# Mutations in a Nanobody Against a Putative Adenylyl-Sulfate Kinase

The target was a putative bacterial adenylyl-sulfate kinase, a member of an enzyme family that phosphorylates adenylyl sulfate during sulfate activation. The binder was a nanobody of 117 residues. All structures and binding effects described here were computed; none were measured.

Target sequence: MVIWIIGLSGAGKTTLADAVVATARSGGAAVVLVDGDVIRETFGNDLGHSLEDRRRNAERIMRLCRWLDSQGVHVVCAILSLFPEHRKWMRENVKAYHEVYIDAPLHQLQARDVKGLYARYATGQTQQVAGLDLEFPEPEFPDTLIRNDGSETGLLDHATPLARLLMPA

Starting nanobody sequence: QVQLAESGGGLVQPGGSLRLSCSASGGIFGFLVVGWYRQAPGKQRELVASIDISNGDNTNYADSVKGRFTISRDNVEKRVYLEMNNLKPEDTAVYYCNAVSDDNEYWGQGTQVTVSS

The two are predicted to dock like this:
């Protein structure tokens, strides 16, 4: 199975992904955690954060997840997911695909700004930030919708139900 | 695992020059923006210079270092440099490399720069 965790920067993707993986592993599941930074580093940082490189990195992640699943290894993936066609491909080509959308209001992400990304955009240090000058295509039909309005406890309550999808019945 | 490493700090006389280097495990170019920050004793950490790797290597500088410091990257060595010229006693600080991606922020351990006569 592939659990595909989607949302804007700071929405809680990594926090939820880590909790799902930890819970599933404690229940005996074989599961791999995938994210964009880890995949970039693993392949020698040949892809950066231009829109073209984000597309190529997402395609790399997409195909890797499909291959791991075909080998009987579960995957939890935390991904910004800028490209709706990749979600469509995943749903069509991965039989056990579970899409999780973490919907966090942009003004709360900007106010929290735990990783400093939104401040760097505001001061002109960077551009192409999803939700600001780069459009984020929201999923229409996620299998799990999480409304993250700032409560970490509310986010992490989803970890056990999601981890249960990775464990034998 | 992404780890940042700084080098090139040290003791220098006023008017001297130093070149700081930042590298990352797996390469520094997988990030949106890389920057140098500094923290003097009793002061808050402040931006010195940044380079927007994702957008044409556009640079930003603190007003206090404009014209004296230059941030750049080397695609062959996979490093980001801070060239510091005409150093002043007020440039004395611990200098930190910082890198930001879509979802994460990374800091180096810092390198000491001391400018004294």
């Amino acid at each position: 199975m592939v659990i595909w965790i989607i949302g804007l920067s700071g929405a809680g993707k990594t926090t939820l992904a880590d909790a799902v993986v930890a819970t599933a592993r404690s229940g005996g599941a074989a599961v791999v955690l995938v994210d964009g930074d880890v995949i970039r580093e693993t392949f020698g940082n040949d892809l950066g954060h231009s829109l073209e490189d984000r597309r190529r990195n997402a395609e790399r992640i997409m195909r890797l997840c499909r291959w791991l699943d075909s080998q009987g290894v579960h995957v939890v993936c935390a991904i910004l997911s800028l490209f709706p066609e990749h979600r469509k491909w995943m749903r069509e080509n991965v039989k056990a695909y579970h899409e999780v959308y973490i919907d966090a209001p942009l003004h709360q992400l900007q106010a929290r700004d735990v990783k400093g990304l939104y401040a760097r955009y505001a001061t002109g240090q960077t551009q192409q930030v999803a939700g600001l000058d780069l459009e984020f295509p929201e999923p229409e039909f996620p299998d799990t919708l999480i409304r993250n309005d700032g409560s970490e406890t509310g986010l992490l309550d989803h970890a056990t139900p999601l981890a249960r999808l990775l464990m034998p019945a | 695992q992404v780890q940042l490493a700084e080098s090139g700090g040290g003791l220098v006389q006023p008017g001297g020059s130093l070149r700081l280097s930042c590298s990352a495990s797996g390469g520094i170019f997988g990030f949106l923006v890389v920057g140098w920050y500094r923290q003097a004793p009793g002061k808050q950490r402040e931006l010195v210079a940044s380079i927007d790797i994702s957008n044409g290597d556009n640079t930003n500088y603190a007003d206090s270092v404009k014209g004296r410091f230059t941030i750049s990257r080397d695609n062959v060595e996979k490093r980001v440099y801070l060239e510091m010229n005409n150093l002043k006693p007020e440039d004395t600080a611990v200098y930190y490399c910082n890198a930001v991606s879509d979802d994460n922020e990374y800091w180096g351990q810092g390198t000491q720069v001391t400018v004294s006569s």

Residues are numbered sequentially along each chain, not by an antibody scheme.

## The site and the starting interface

The target's site combined loops, around Ser9, Asn45 to Ser50 and Gln125 to Val129, with helix residues such as Lys13, Asp37, Glu41, Arg54 and Arg120. It was therefore polar and carried both charges.

In the starting model, the nanobody's CDR1 lay near target Asn45 and His49, and its CDR2 near Gln125 to Gln127. CDR3 supplied most of the charged contacts: binder Asp102 paired with target Arg54, Asp103 with Lys13, and Glu105 with Arg120. This design was the first template.

## G26R/L32K/D103E

The first mutant changed two CDR1 residues and one in CDR3. Gly26 made a backbone hydrogen bond to target Asn45, Leu32 packed against His49, and Asp103 formed a salt bridge with Lys13 and a backbone hydrogen bond to Lys115.

Binding was evaluated for G26R/L32K/D103E, which was predicted to help binding. The mutant became the template. Arg26 gained a salt bridge with target Glu41, while Lys32 kept its packing on His49 and added hydrogen bonds to Thr126 and the backbone of Gln127, despite lying near the like-charged Arg54. Glu103 packed against Asp37 but lost the salt bridge. The new polar contacts of Arg26 and Lys32 probably contributed, though the mutations were not separated.

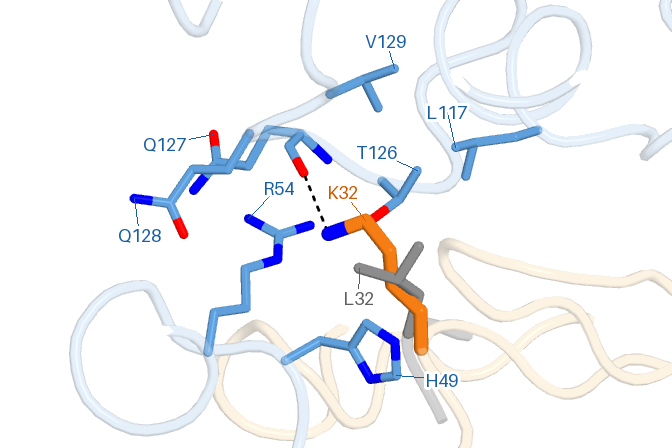
Close-up of L32K near target His49, Arg54, Leu117 and Thr126, with the old side chain gray, the new one orange and the target's residues blue. Each close-up shows one of several predicted models, with close polar atoms joined by dashes; the text follows the consensus of the predictions, so the two can differ.

## G27R/V33A/S50L

In the new template, Gly27 had only slight contact with target Asn45. Val33 packed on Thr126, and Ser50, in CDR2, packed on Gln125.

In this binder, G27R/V33A/S50L was predicted to reduce binding, so the template was kept. Arg27 packed on Asn45 and Leu50 stayed against Gln125, but Ala33 had no steady contact. Alanine's smaller side chain may have left a gap beside Thr126, although the other two mutations could also have contributed.

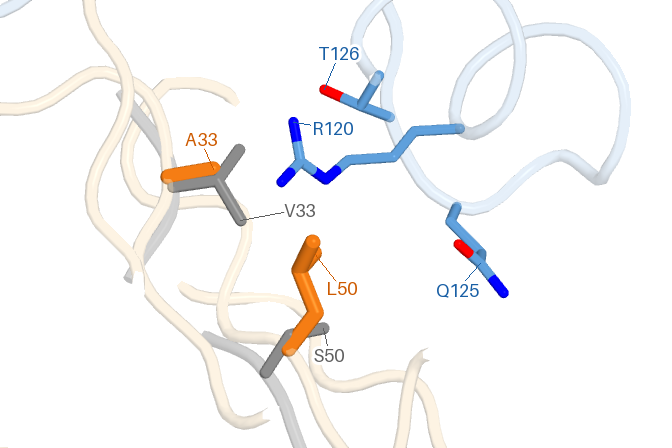
Close-up of V33A and S50L near target Arg120, Gln125 and Thr126.

## F29N/S101K

Phe29, in CDR1, packed against target Asp46, Leu47 and Gly48. Ser101, in CDR3, hydrogen-bonded to Asp37.

When F29N/S101K was introduced, the complex with the target was predicted to be tighter, and both mutations entered the template. Asn29 made only light contact with Asn45 and Gly48. Lys101 packed on Asp37 and His49 and formed a salt bridge with Glu41. That pairing of opposite charges is a plausible source of the gain, but the effect of losing Phe29 was not isolated.

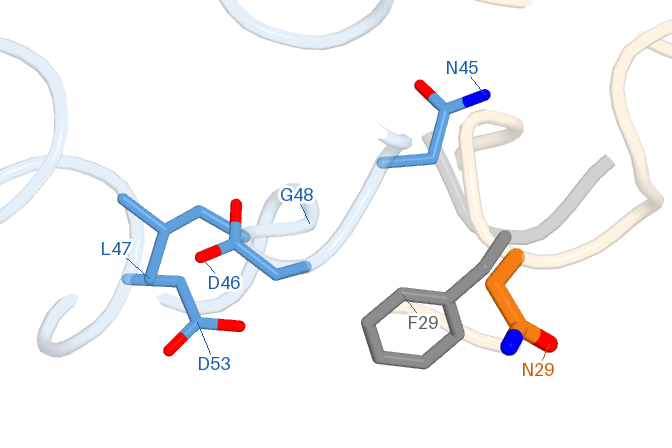
Close-up of F29N near target Asn45, Asp46, Leu47 and Gly48.

## K101S/Y106W

This mutant returned position 101 to serine, giving up the lysine's contacts with target Asp37, His49 and Glu41. It also replaced Tyr106, a CDR3 residue with no steady contact in the template.

Binding was evaluated for K101S/Y106W, which was predicted neither to help nor to hurt binding. The template stayed unchanged. Ser101 regained its hydrogen bond to Asp37, and Trp106 packed on the same residue. These contacts may have offset the lost salt bridge.

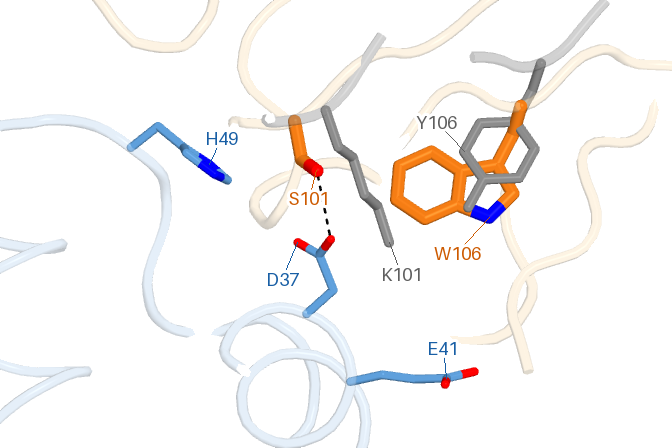
Close-up of K101S and Y106W near target Asp37, Glu41 and His49.

## K32Y/S54D/K101S

Lys32 packed on target His49, Leu117 and Thr126 and hydrogen-bonded to Thr126 and to the backbone of Gln127 and Gln128. Ser54, in CDR2, packed on His49. Lys101 was again changed to serine.

In this binder, K32Y/S54D/K101S was predicted to reduce binding severely, and the template was retained. The model could not place the complex reliably, so no new contacts can be described. Tyrosine lacks lysine's charge and flexible chain, which may have cost the contacts at position 32; the part played by Asp54 is unknown.

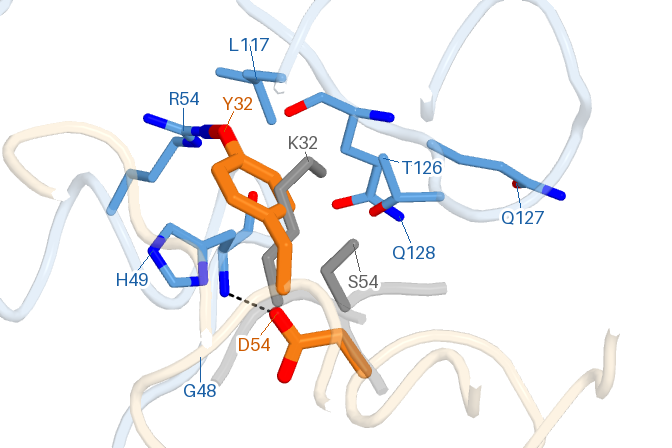
Close-up of K32Y and S54D near target His49, Arg54, Leu117, Thr126 and Gln127.

## G30S/K101G/N104R

Gly30 lightly touched target Asn45 and His49, and Asn104 lightly touched Asp37 and Lys115. Lys101 held its contacts with Asp37, His49 and Glu41.

When G30S/K101G/N104R was introduced, the complex with the target was predicted to be much weaker. The mutant was set aside. Its placement was too uncertain to show what the new residues did. Loss of the lysine contacts seems an insufficient explanation, since Ser101 had been tolerated alongside Trp106.

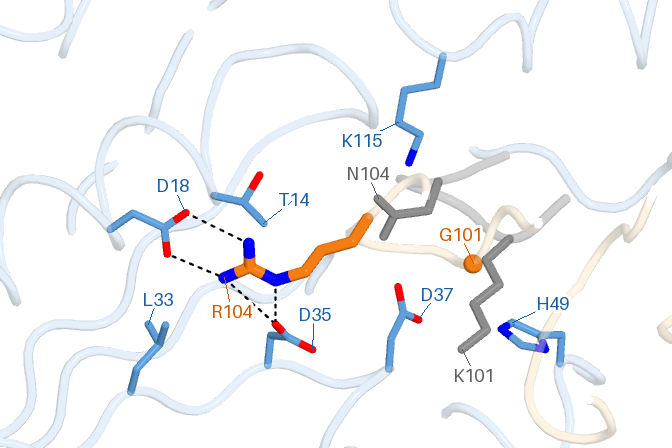
Close-up of K101G and N104R near target Asp37, His49 and Lys115.

## V33L/K101L

Val33 packed on target Arg120, Gln125 and Thr126. Lys101 combined packing on Asp37 and His49 with its salt bridge to Glu41.

Binding was evaluated for V33L/K101L, which was predicted to leave binding essentially unchanged, and the template stayed as it was. Leu33 touched the same three residues as valine. Leu101 kept the packing but, being uncharged, lost the salt bridge. That bridge may therefore have added little in this setting, unless Leu33 compensated for it.

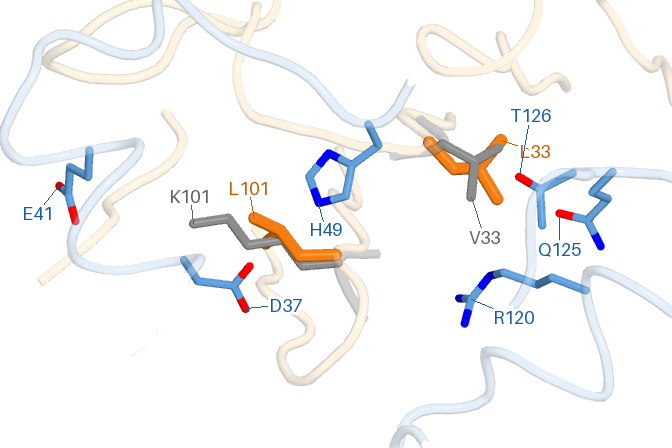
Close-up of V33L and K101L near target Asp37, Glu41, His49, Arg120, Gln125 and Thr126.

## K32L/K101S/E103D

Here Lys32 lost its amine, Lys101 became serine, and Glu103 was shortened. Glu103 had packed on target Ser9, hydrogen-bonded to the backbone of Gly10 and formed a salt bridge with Lys13.

In this binder, K32L/K101S/E103D was predicted to reduce binding sharply, so the template did not change. Leu32 packed only on His49. Ser101 hydrogen-bonded to Asp37, and Asp103 kept the Lys13 salt bridge while gaining a backbone hydrogen bond to Lys115. The clearest loss was at position 32, where leucine cannot replace lysine's hydrogen bonds, but the shorter acid may also have mattered.

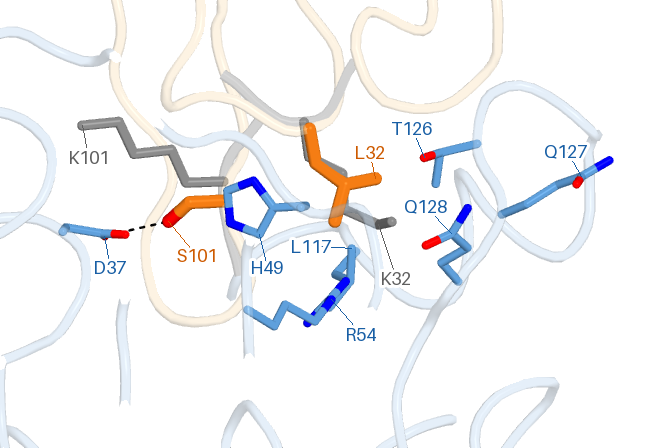
Close-up of K32L and K101S near target Asp37, His49, Leu117, Thr126, Gln127 and Gln128.

## R26N/D52H

Arg26 made a backbone hydrogen bond to target Asn45. Asp52, in CDR2, packed on Thr126 and hydrogen-bonded to it and to the backbone of Gln127.

When R26N/D52H was introduced, the complex with the target was predicted to be far weaker, and the template was kept. No dependable arrangement emerged for either new residue. Histidine is larger than aspartate and lacks its negative charge, so it may have disrupted the Asp52 contacts; Asn26 remains a possible contributor.

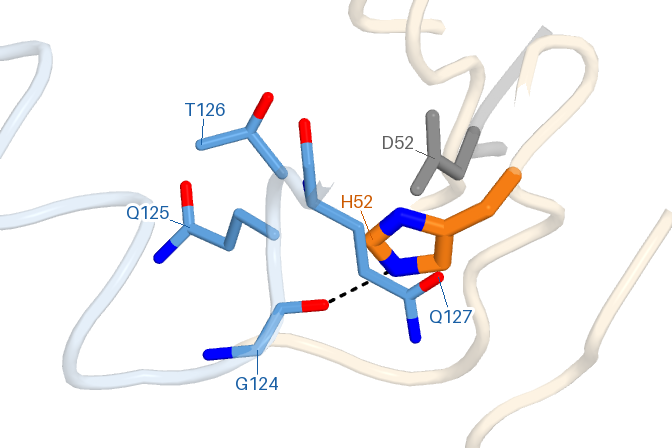
Close-up of D52H near target Gln125, Thr126 and Gln127.

## N98D/D102G/E103Q

All three mutations fell in CDR3. Asn98 hydrogen-bonded to target Arg120, Asp102 formed a salt bridge with Arg54, and Glu103 contacted Ser9, Gly10 and Lys13.

Binding was evaluated for N98D/D102G/E103Q, which was predicted to hurt binding badly. The template remained in place. The new contacts could not be resolved with confidence. Neither Gly102 nor Gln103 carries the negative charge needed for the former salt bridges, a likely but unseparated cause.

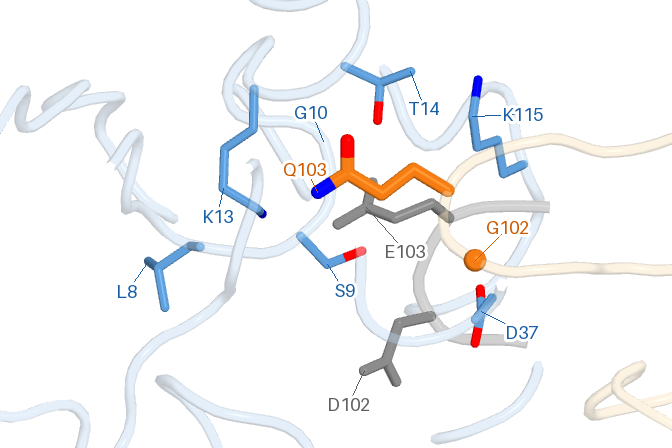
Close-up of D102G and E103Q near target Ser9, Gly10, Lys13 and Lys115.

## S50T/N104L

Ser50 packed on target Gln125, while Asn104 made slight contact with Asp37 and Lys115.

In this binder, S50T/N104L was predicted to reduce binding greatly, leaving the template unchanged. The complex again had no trustworthy placement. The modest contacts of the old residues do not explain so large a loss, and the two mutations cannot be told apart.

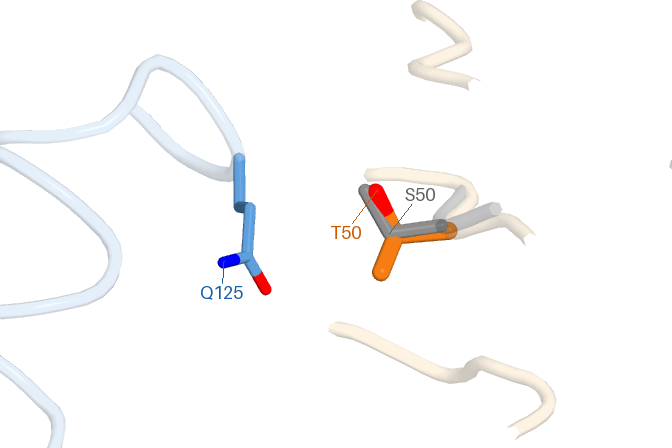
Close-up of S50T near target Gln125.

## V33L/N55A/K101S

Val33 packed on target Arg120, Gln125 and Thr126, and Lys101 contacted Asp37, His49 and Glu41. Asn55, in CDR2, hydrogen-bonded to Gln127.

When V33L/N55A/K101S was introduced, the complex with the target was predicted to be tighter, and all three mutations were carried forward. Leu33 preserved valine's contacts, Ala55 packed on Gln127, and Ser101 hydrogen-bonded to Asp37. Ser54 also gained a backbone hydrogen bond to Gln128. Leu33 and Ser101 had each appeared in neutral mutants, which makes Ala55 a candidate for the gain, but no mutant tested it alone.

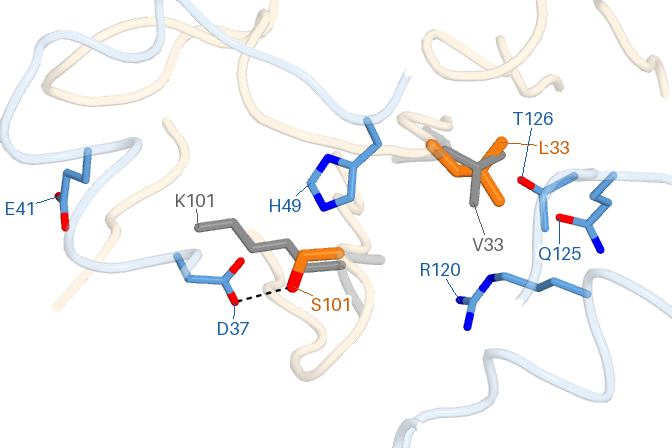
Close-up of V33L and K101S near target Asp37, Glu41, His49, Arg120, Gln125 and Thr126.

## D52N/A55V

In the updated template, Asp52 hydrogen-bonded to target Thr126 and the backbone of Gln127, and Ala55 packed on Gln127.

Binding was evaluated for D52N/A55V, which was predicted to hurt binding severely, so neither mutation was kept. Asn52 hydrogen-bonded instead to the backbone of Gln125, and Val55 only grazed Gln127 and Gln128. Losing aspartate's charge and contacts may have weakened this edge, with the bulkier Val55 a second possible cause.

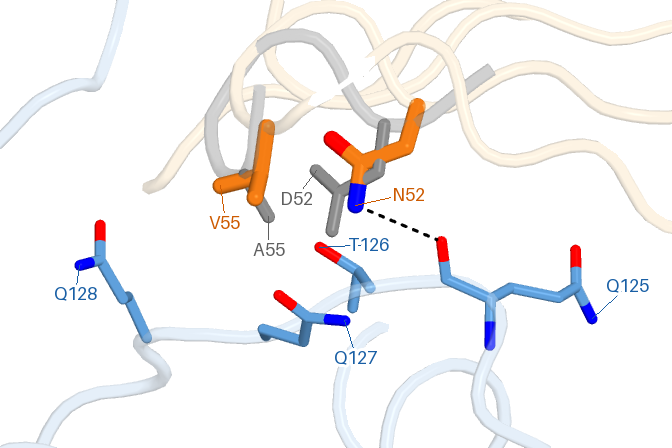
Close-up of D52N and A55V near target Gln125, Thr126, Gln127 and Gln128.

## K32L/L33V/E103D

Lys32 retained its packing and hydrogen bonds around target Thr126 to Gln128. Leu33 packed on Arg120, Gln125 and Thr126. Glu103 packed on Ser9, paired with Lys13 and made a backbone hydrogen bond to Lys115.

In this binder, K32L/L33V/E103D was predicted to reduce binding strongly, and the template stood. Leu32 again packed only on His49, Val33 no longer packed on Arg120, and Asp103 lost only the Ser9 packing. The missing hydrogen bonds of Lys32 are the likeliest explanation, although Leu32 had yet to be tested without Asp103.

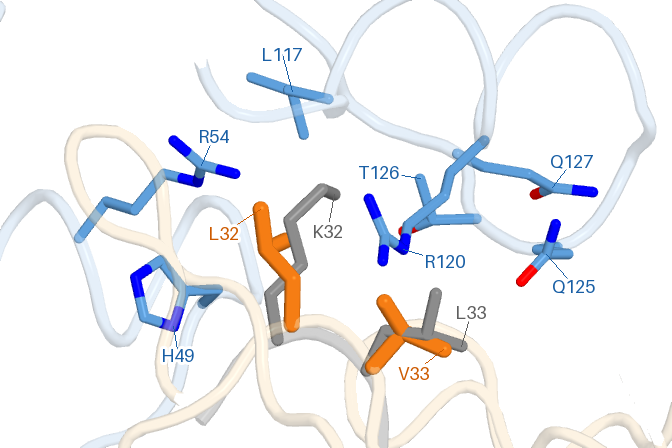
Close-up of K32L and L33V near target His49, Leu117, Arg120, Gln125, Thr126 and Gln127.

## R26G/S54E/E103D

Arg26 packed on target Glu41 and made a backbone hydrogen bond to Asn45. Ser54 packed on His49 and made a backbone hydrogen bond to Gln128. Glu103 was once more shortened to aspartate.

When R26G/S54E/E103D was introduced, the complex with the target was predicted to be weaker, and the template was retained. Gly26 merely brushed Gly44 and Asn45. Glu54 kept the His49 packing and hydrogen-bonded to the backbone of Ser50, while Asp103 kept its Lys13 salt bridge. Glycine has no side chain to replace arginine's packing on Glu41, which may explain part of the loss.

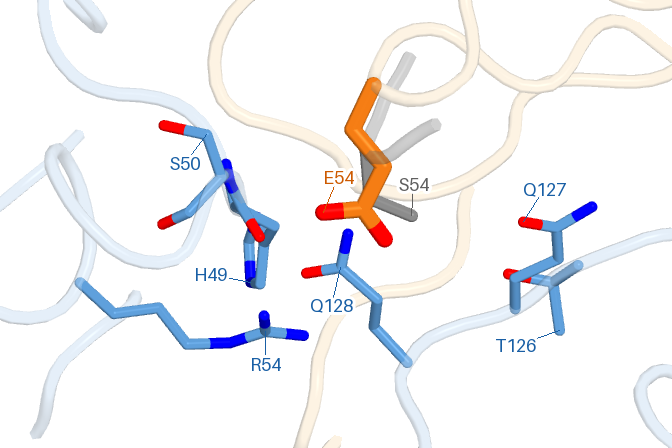
Close-up of S54E near target His49, Ser50, Gln127 and Gln128.

## R26Y/F31L/E105M

Arg26 had the same contacts as before, Phe31 lightly touched target His49, and Glu105, in CDR3, formed a salt bridge with Arg120.

Binding was evaluated for R26Y/F31L/E105M, which was predicted to hurt binding greatly. The mutant was not adopted. Tyr26 and Leu31 kept the contacts of the residues they replaced, but Met105 packed on Lys115 instead of pairing with Arg120. Methionine is uncharged, so the lost salt bridge is a reasonable, though unisolated, explanation.

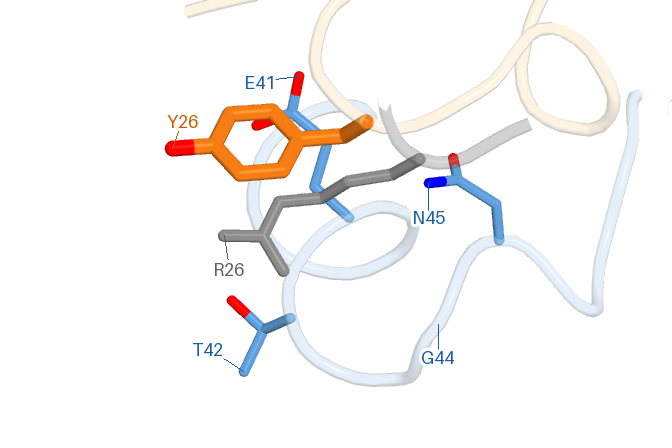
Close-up of R26Y near target Glu41, Thr42, Gly44 and Asn45.

## The final design

The best design was the template formed by V33L/N55A/K101S. Relative to the start, it carried G26R, F29N, L32K, V33L, N55A and D103E, with Ser101 restored. It was predicted to bind far better than the starting nanobody, and its modelled interface was moderately confident.

Final nanobody sequence: QVQLAESGGGLVQPGGSLRLSCSASRGINGFKLVGWYRQAPGKQRELVASIDISAGDNTNYADSVKGRFTISRDNVEKRVYLEMNNLKPEDTAVYYCNAVSDENEYWGQGTQVTVSS

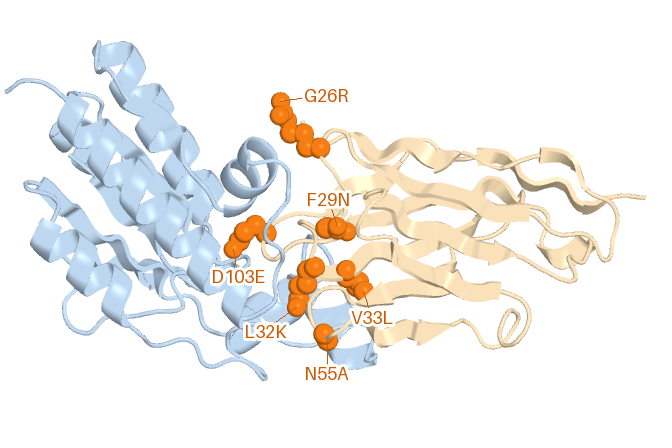
The whole final complex, with the target pale blue, the binder pale orange and the side chains that differ from the start shown as orange spheres.

## What this target wants from a binder

The predictions favor a polar, charge-matched binder. At position 32 they favor a long, flexible, positive side chain that can reach target Thr126 to Gln128: every mutant with Leu32 or Tyr32 in place of lysine fared far worse, always alongside other changes. Beside it, position 33 suits a medium-sized nonpolar residue. Leucine and valine made similar contacts, whereas alanine lost them.

CDR2 appears to need Asp52, facing Thr126 and Gln127, with small residues at 50, 54 and 55. Larger replacements there appeared only in weaker mutants, but never alone.

In CDR3, the acids at 102, 103 and 105 match target Arg54, Lys13 and Arg120. Removing these charges is best avoided, and glutamate at 103 looks safer than aspartate, though this too was never isolated. Asn98 and Asn104 are also best kept, with less certainty about why. Position 101 is more forgiving: serine, lysine and leucine all appeared in designs with comparable predictions.

At position 26, arginine is the favored choice near Glu41, since glycine, asparagine and tyrosine all accompanied losses from the improved templates. Its exact contribution remains uncertain, because Tyr26 kept the same listed contacts.